# Mutating a minibinder against a bacterial cysteine hydrolase

Target, a bacterial cysteine hydrolase: MEIEKNSALLVIDIQQEDFLLKGLKVDTLYLIGGLTDVCIHYTAVDAHQHDYHLRVVTDAVAGSSEEAHRYALKAIQYLQRDALITVKDVEDE

Starting binder: SHLLPLTFDSEERAEKIKKIFEKVAKSVKMEKLSGGRVKLEIIISVFKFLLTFAKIAKENPEDALSASSIPQIFNPQN

Structure prediction before any mutation:
């Protein structure tokens, strides 16, 4: 799978960057970093509400615990069915 | 390749991450910022960056958290 043409890699906090991202015509956000169950989860909800396609790189995020990590990922997938990907999914063709 | 910045609250943490990325990146440059912060400028493909970051997150979650504590955006099309 190749990276989406109009995408950006976002580590944290969408709110102040939304104006810039829309100006660059970004429609897909790749989320990495931590914590899965706090910052990533809140960023995913915010990005979803601003009409971005979510791509959470599940092996590039880390949670407070294994259980918290899994629950946050399930919640994000409930927002967007195709949101969860792995690093291998990003491999260039 | 892309220029991917990472910012840290200490030189010690930045140096640790720099040594990891030097093995796979085209370039890793360290720049000292105000307030004791340090910036790494990494020239690397997005795939190699993500692969390396995933290994850090699995093996040393605290190092991955320190690298992600400051908001960072890049456009993989550049």
């Amino acid at each position: 799978m190749e990276i989406e043409k109009n995408s950006a890699l976002l580590v944290i906090d969408i709110q102040q960057e939304d104006f810039l991202l829309k100006g660059l015509k970004v429609d897909t956000l790749y989320l990495i970093g931590g914590l899965t169950d706090v910052c990533i989860h809140y960023t995913a909800v915010d990005a979803h509400q601003h009409d971005y396609h979510l791509r959470v790189v599940t092996d590039a995020v880390a949670g407070s615990s294994e259980e918290a990590h899994r629950y946050a990922l399930k919640a994000i997938q409930y927002l967007q069915r195709d949101a969860l990907i792995t690093v291998k999914d990003v491999e260039d063709e | 390749s892309h220029l991917l910045p990472l910012t840290f609250d200490s030189e010690e943490r930045a140096e640790k991450i720099k040594k990891i990325f030097e093995k796979v990146a085209k370039s890793v440059k360290m720049e000292k910022l105000s307030g004791g912060r340090v910036k790494l400028e990494i020239i690397i493909s997005v795939f190699k960056f993500l692969l390396t970051f995933a290994k850090i997150a699995k093996e040393n979650p605290e190092d991955a958290l320190s690298a992600s504590s400051i908001p960072q955006i890049f456009n993989p099309q550049n």

All structures and outcomes here are computed, and no claim about binding has been tested by experiment.

## Round 1: Phe74 to Tyr, Pro76 to Leu

These binder mutations are predicted to be neutral, so the starting design remains the parent. In its loop, Tyr74 keeps phenylalanine's contact with target Leu9, adds a backbone hydrogen bond to it and reaches Val11. Leu76, unlike proline, settles against target Ile3 and Ser7 through Leu9. The added contacts bring no clear gain.

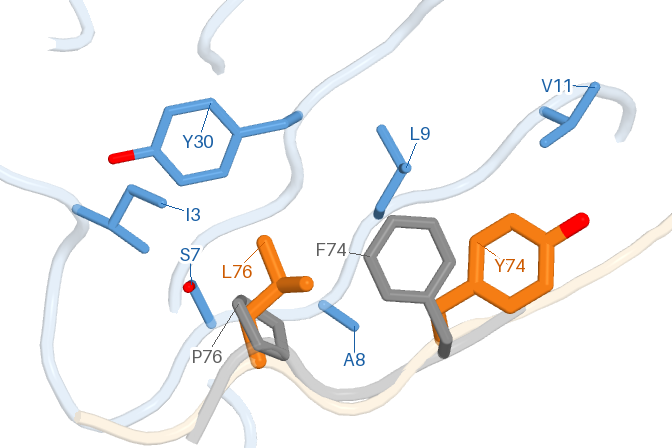
Phe74 to Tyr and Pro76 to Leu near target Ile3, Ser7, Leu9 and Val11, with old side chains gray, new ones orange and target residues blue. The close-ups each come from a single predicted structure, whose polar contacts are dashed; the text counts only contacts that most of the models share.

## Round 2: Phe53 to Val, Ile73 to Met

The variant scores below the parent and cannot be placed reliably on the target. Binder Phe53, in helix 2, lies against target Ile32 and Gly33, while Ile73 only grazes Ala8 and Leu21. Valine may be too short to replace the ring.

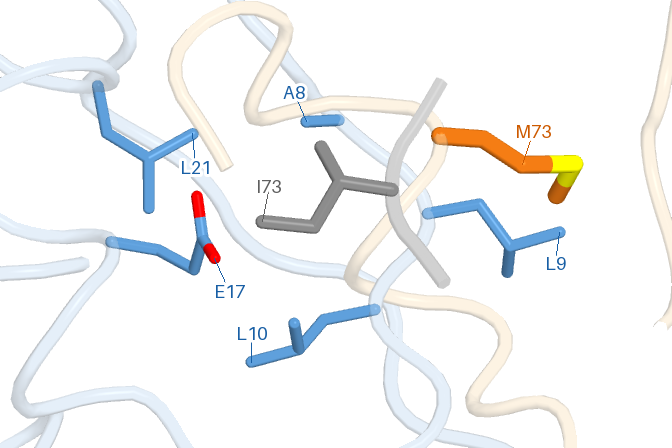
Ile73 to Met, overlaid on the parent's pose, near target Ala8 and Leu21.

## Round 3: Leu51 to Met, Phe53 to Tyr

This pair comes out behind in the prediction, with its position on the target uncertain. The parent's Leu51 rests on target Val87. Tyrosine preserves the ring at 53 but adds a hydroxyl, which may suit the nonpolar surface around target Ile32 poorly.

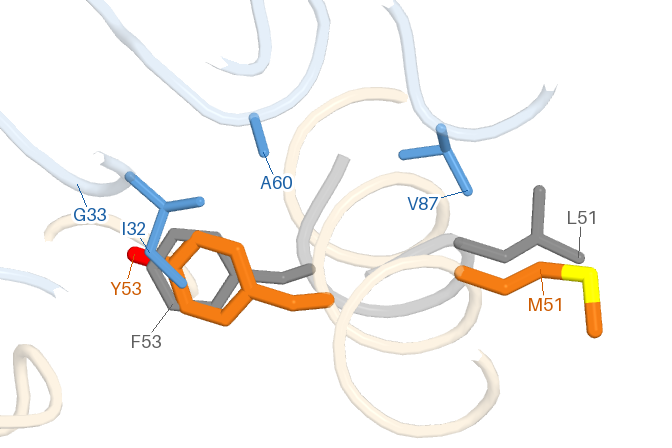
Leu51 to Met and Phe53 to Tyr near target Ile32, Gly33 and Val87.

## Round 4: Phe49 to Trp, Ile70 to Phe

Enlarging both residues is predicted to be deleterious, and no dependable pose emerges. Binder Phe49 sits against target Leu9 and Ile32, where tryptophan could be too bulky. Ile70 has no lasting target contact, but its replacement may also contribute.

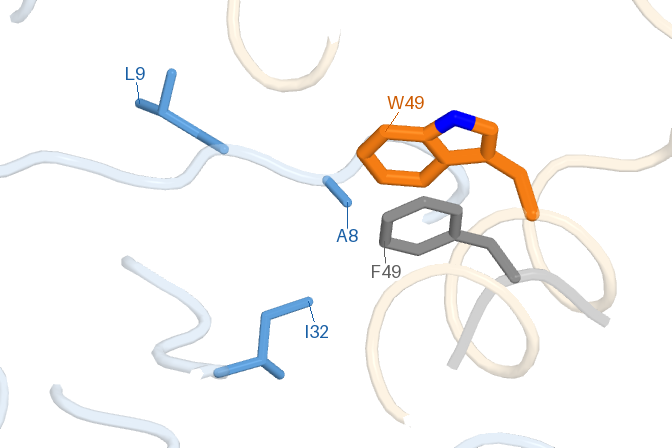
Phe49 to Trp near target Ala8, Leu9 and Ile32.

## Round 5: Phe47 to Lys, Phe53 to Leu

The design scores below the parent, without a trustworthy placement. Helix 2 gives up two rings: Phe47, against target Val87 and Glu91, and Phe53, against Ile32 and Gly33. Lysine could in principle pair with the glutamate, but lost nonpolar packing may matter more.

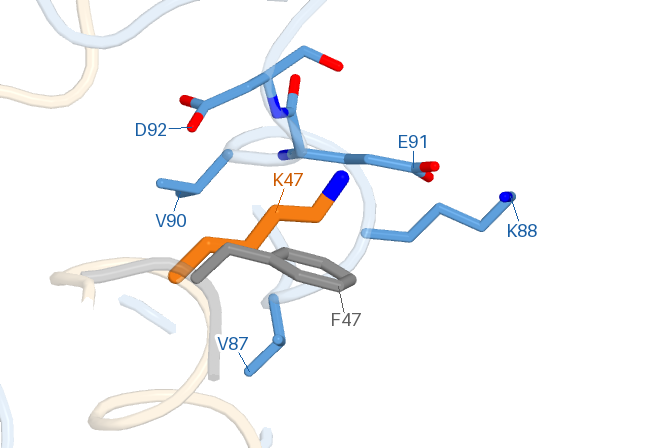
Phe47 to Lys, overlaid on the parent's pose, near target Val87 and Glu91.

## Round 6: Ala57 to Val, Ile73 to Arg

The combination is predicted to be beneficial and becomes the parent. Where alanine only brushed target Asp59, Val57 meets Ala60 and Ala62. Arg73 trades isoleucine's glancing contacts for hydrogen bonds to target Asn6 and the backbone of Leu24 and Lys25, and leans on Val26. Its long side chain, rich in hydrogen bond donors, suits exposed backbone carbonyls. The pose shifts, and binder Phe74 reaches target Tyr30. Either mutation could drive the gain.

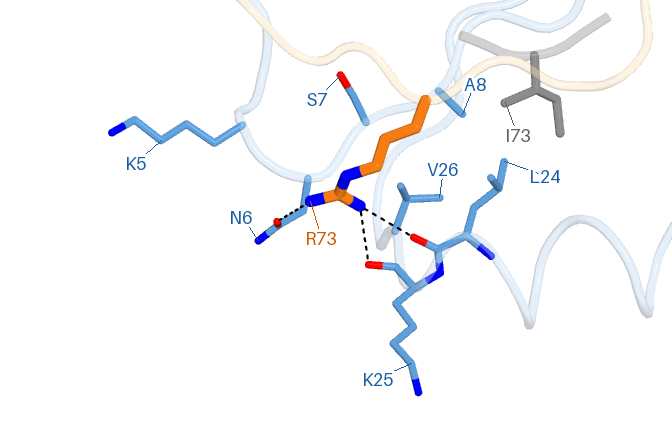
Ile73 to Arg, with the old binder overlaid on the new pose, near target Asn6, Leu24, Lys25 and Val26.

## Round 7: Leu50 to Trp, Arg73 to Ile

This variant falls far behind in the prediction and has no convincing pose. Restoring isoleucine removes the hydrogen bonding side chain at binder position 73. Meanwhile, tryptophan may overfill the space Leu50 occupies among target Ile32, Val87 and Val90.

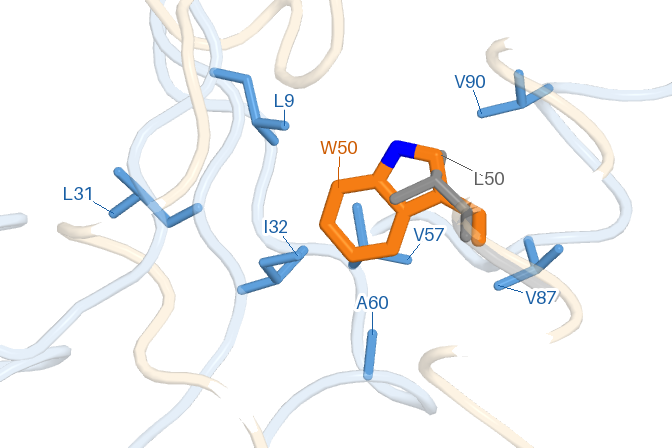
Leu50 to Trp, overlaid on the parent's pose, near target Ile32, Val87 and Val90.

## Round 8: Ile20 to Lys, Leu65 to Arg

The design scores far above the parent and replaces it. In helix 3, Leu65 lay against target Gly34 and Leu35. Arg65 keeps Leu35, adds Ala62 and hydrogen bonds to the Gly63 backbone. The binder shifts, moving its Phe49 from target Leu9 to Leu10 and Ile12.

Binder position 20, in helix 1, has no steady target contact before or after. Arginine is therefore the likelier cause, though an indirect effect of lysine remains possible.

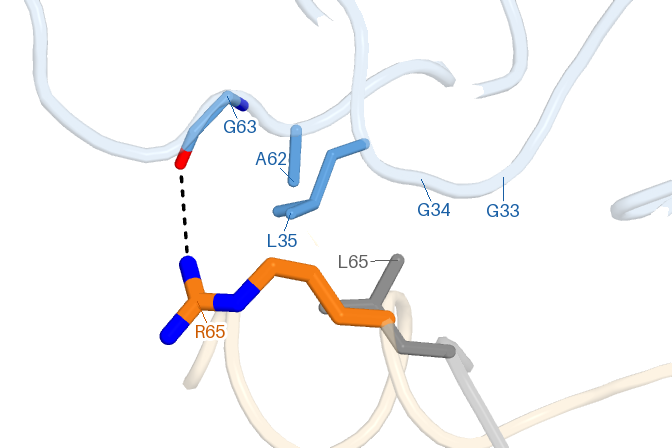
Leu65 to Arg near target Leu35, Ala62 and Gly63.

## Round 9: Leu50 to Phe, Arg65 to Ala

These mutations are predicted to be strongly deleterious. Phe50 retains leucine's partners and adds target Leu9, Tyr30 and Val57, but Ala65 loses arginine's hydrogen bond and merely skims Gly34 and Leu35. As the pose shifts, binder Ser69 loses its backbone bond to target Ile12. Broader packing at one site does not ensure a better interface.

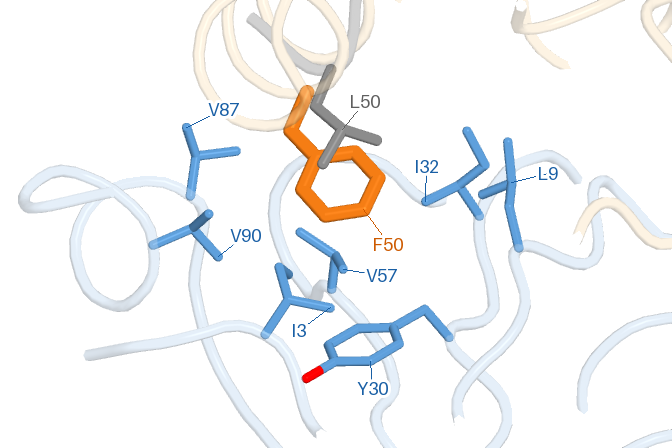
Leu50 to Phe near target Leu9, Tyr30, Ile32 and Val87.

## Round 10: Ala67 to Lys, Asn78 to Met

The pair scores far below the parent, leaving the binding mode unresolved. Binder Ala67 only grazes target Ile12 and Asp13, as Asn78 does Asp92. Such light contacts do not explain the drop.

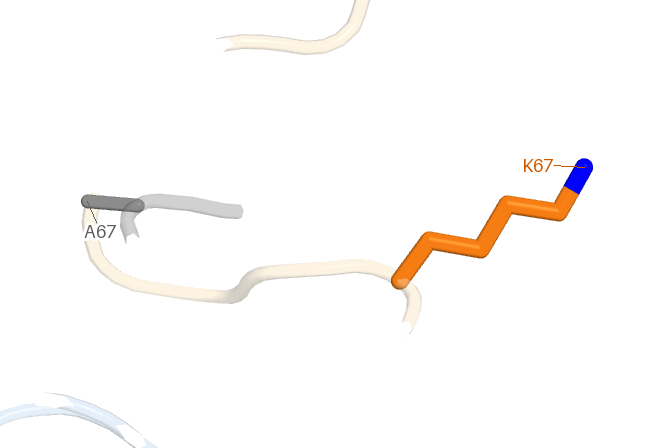
Ala67 to Lys, overlaid on the parent's pose, with no target residue close enough to draw.

## Round 11: Phe49 to Ala, Arg65 to Glu

The variant comes out far behind in the prediction and finds no reliable placement. Alanine removes the binder ring that meets target Leu10, Ile12 and Ile32. Glutamate cannot donate the hydrogen bond arginine gives to target Gly63. Both losses plausibly matter.

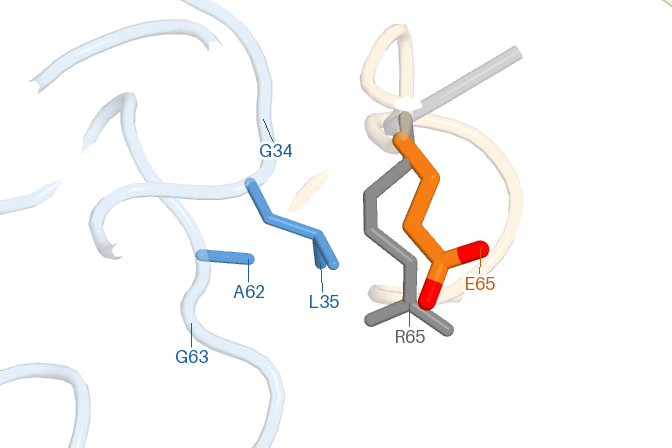
Arg65 to Glu near target Leu35, Ala62 and Gly63.

## Round 12: Val57 to Tyr, Gln72 to Glu

Together these are predicted to be highly deleterious, and the pose is uncertain. Tyrosine may be too large where binder Val57 meets target Ala60. Binder Gln72 bonds to target Leu10 through its backbone, which glutamate could also do, although the new charge may interfere.

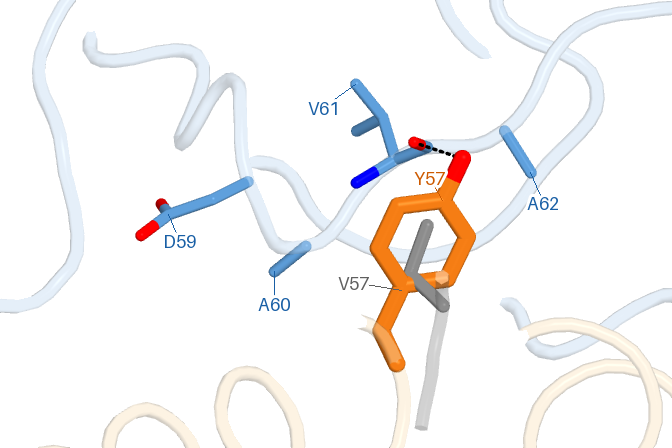
Val57 to Tyr near target Asp59, Ala60 and Ala62.

## Round 13: Pro71 to Trp, Gln77 to Arg

This design scores far below the parent. Binder Pro71 nestles among target Leu9, Val11, Ile14 and Phe19, whereas tryptophan keeps only Leu9, adding a backbone bond there. Arg77 loses glutamine's faint touch on target Asn6. The pose shifts, breaking binder Gln72's bond to target Leu10 and binder Arg73's salt bridge to target Glu4. Compact, rigid proline may help position this loop.

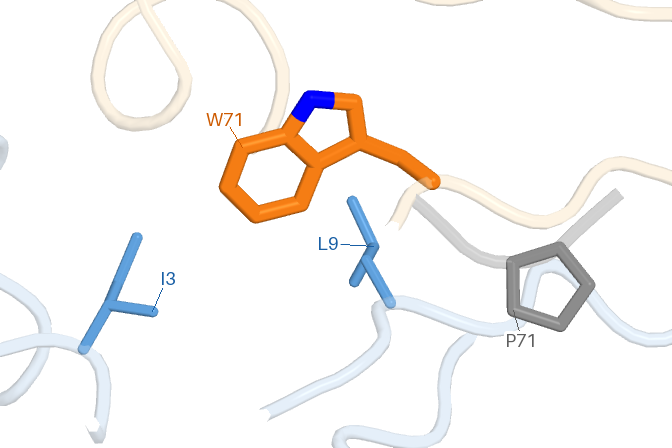
Pro71 to Trp, with the old binder overlaid on the new pose, near target Ile3 and Leu9.

## Round 14: Leu51 to Thr, Ser68 to Leu

The prediction puts this variant far behind, with no credible pose. Threonine shortens the binder side chain resting on target Val87, while leucine adds bulk where Ser68 skims target Ile12 and Asp13. The contacts do not settle which is responsible.

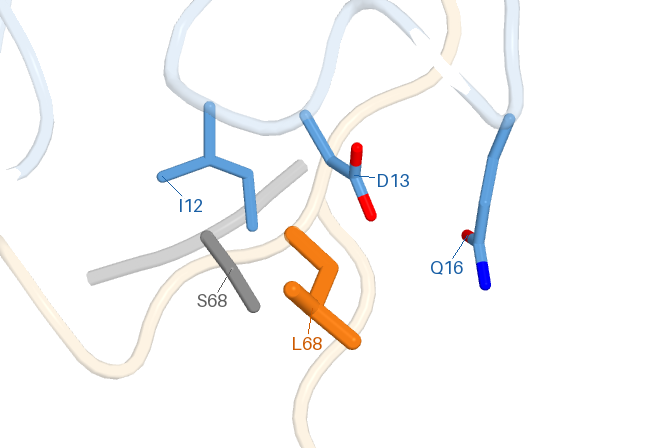
Ser68 to Leu near target Ile12, Asp13 and Gln16.

## Round 15: Phe53 to Tyr, Ala64 to Lys

The pair is predicted to be strongly deleterious and cannot be placed with confidence. Binder Phe53 now covers target Ile32, Gly33 and Ala60, and Ala64 lightly touches Gly33 and Gly34. Every replacement of Phe53 has accompanied a loss, which suggests a close fit, though none is tested alone.

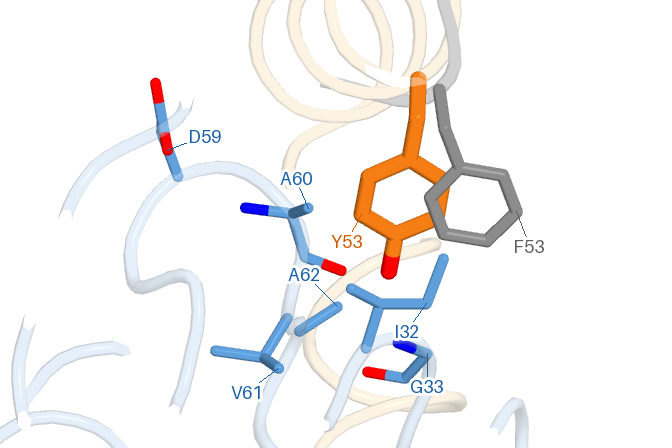
Phe53 to Tyr, overlaid on the parent's pose, near target Ile32, Gly33 and Ala60.

## Round 16: Leu51 to Glu, Phe74 to Ile

The variant comes out ahead in the prediction and is kept. Glu51 makes only slight contact with target Val87, so leucine's packing there appears dispensable. Ile74 retains phenylalanine's contacts with target Ala8, Leu9 and Tyr30, trades Leu10 for Ile3 and Ser7, and moves its backbone bond from Ala8 to Ser7. Branched isoleucine favors extended backbones, which may suit pairing with this strand. The shifted pose also brings binder Leu4 and Leu6 against target Leu9 and Val11, respectively. Neither mutation can take sole credit.

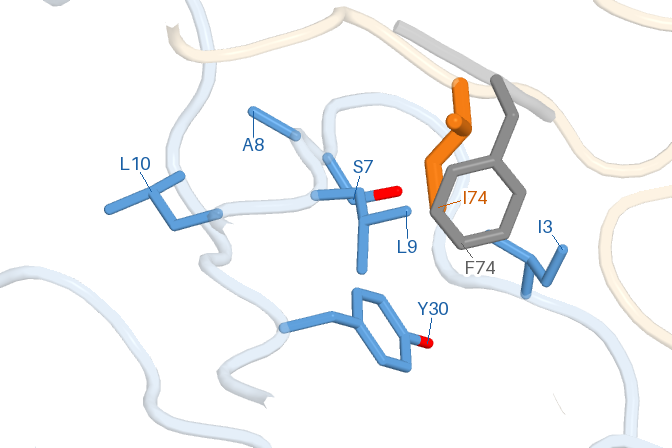
Phe74 to Ile near target Ile3, Ser7, Ala8, Leu9 and Tyr30.

## The resulting design

The best design carries Lys20, Glu51, Val57, Arg65, Arg73 and Ile74. It scores far above the start, with a confidently predicted interface.

Final binder: SHLLPLTFDSEERAEKIKKKFEKVAKSVKMEKLSGGRVKLEIIISVFKFLETFAKIVKENPEDARSASSIPQRINPQN

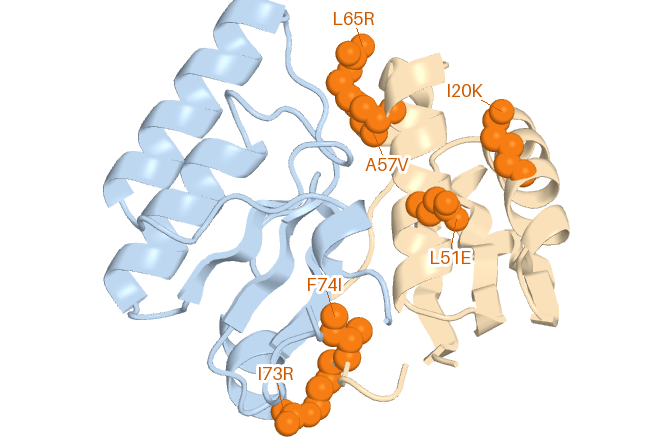
The final complex, with the target pale blue, the binder pale orange and side chains that differ from the start as orange spheres.

## What this target wants

The predictions favor a nonpolar face on binder helix 2: Phe47 against target Val87 and Glu91, Phe49 against Leu9, Leu50 among Ile32, Val87 and Val90, Phe53 over Val11, Ile32, Gly33 and Ala60, and a compact Val57 beside Ala60 and Ala62.

They also favor a loop that pairs with the target strand from Ser7 to Val11, through the backbones of binder Ser69, Gln72 and Ile74, with proline retained at 71. Arginine suits the flanking loops: binder Arg65 lies on target Leu35 and Ala62, while Arg73 hydrogen bonds to Asn6 and the backbone of Leu24 and Lys25.

Because mutations come in pairs, the cautions are inferences. The predictions discourage replacing binder Phe49, Phe53 or either arginine, putting large rings at 50, 57 or 71, and enlarging the small residues at 64, 67 and 68.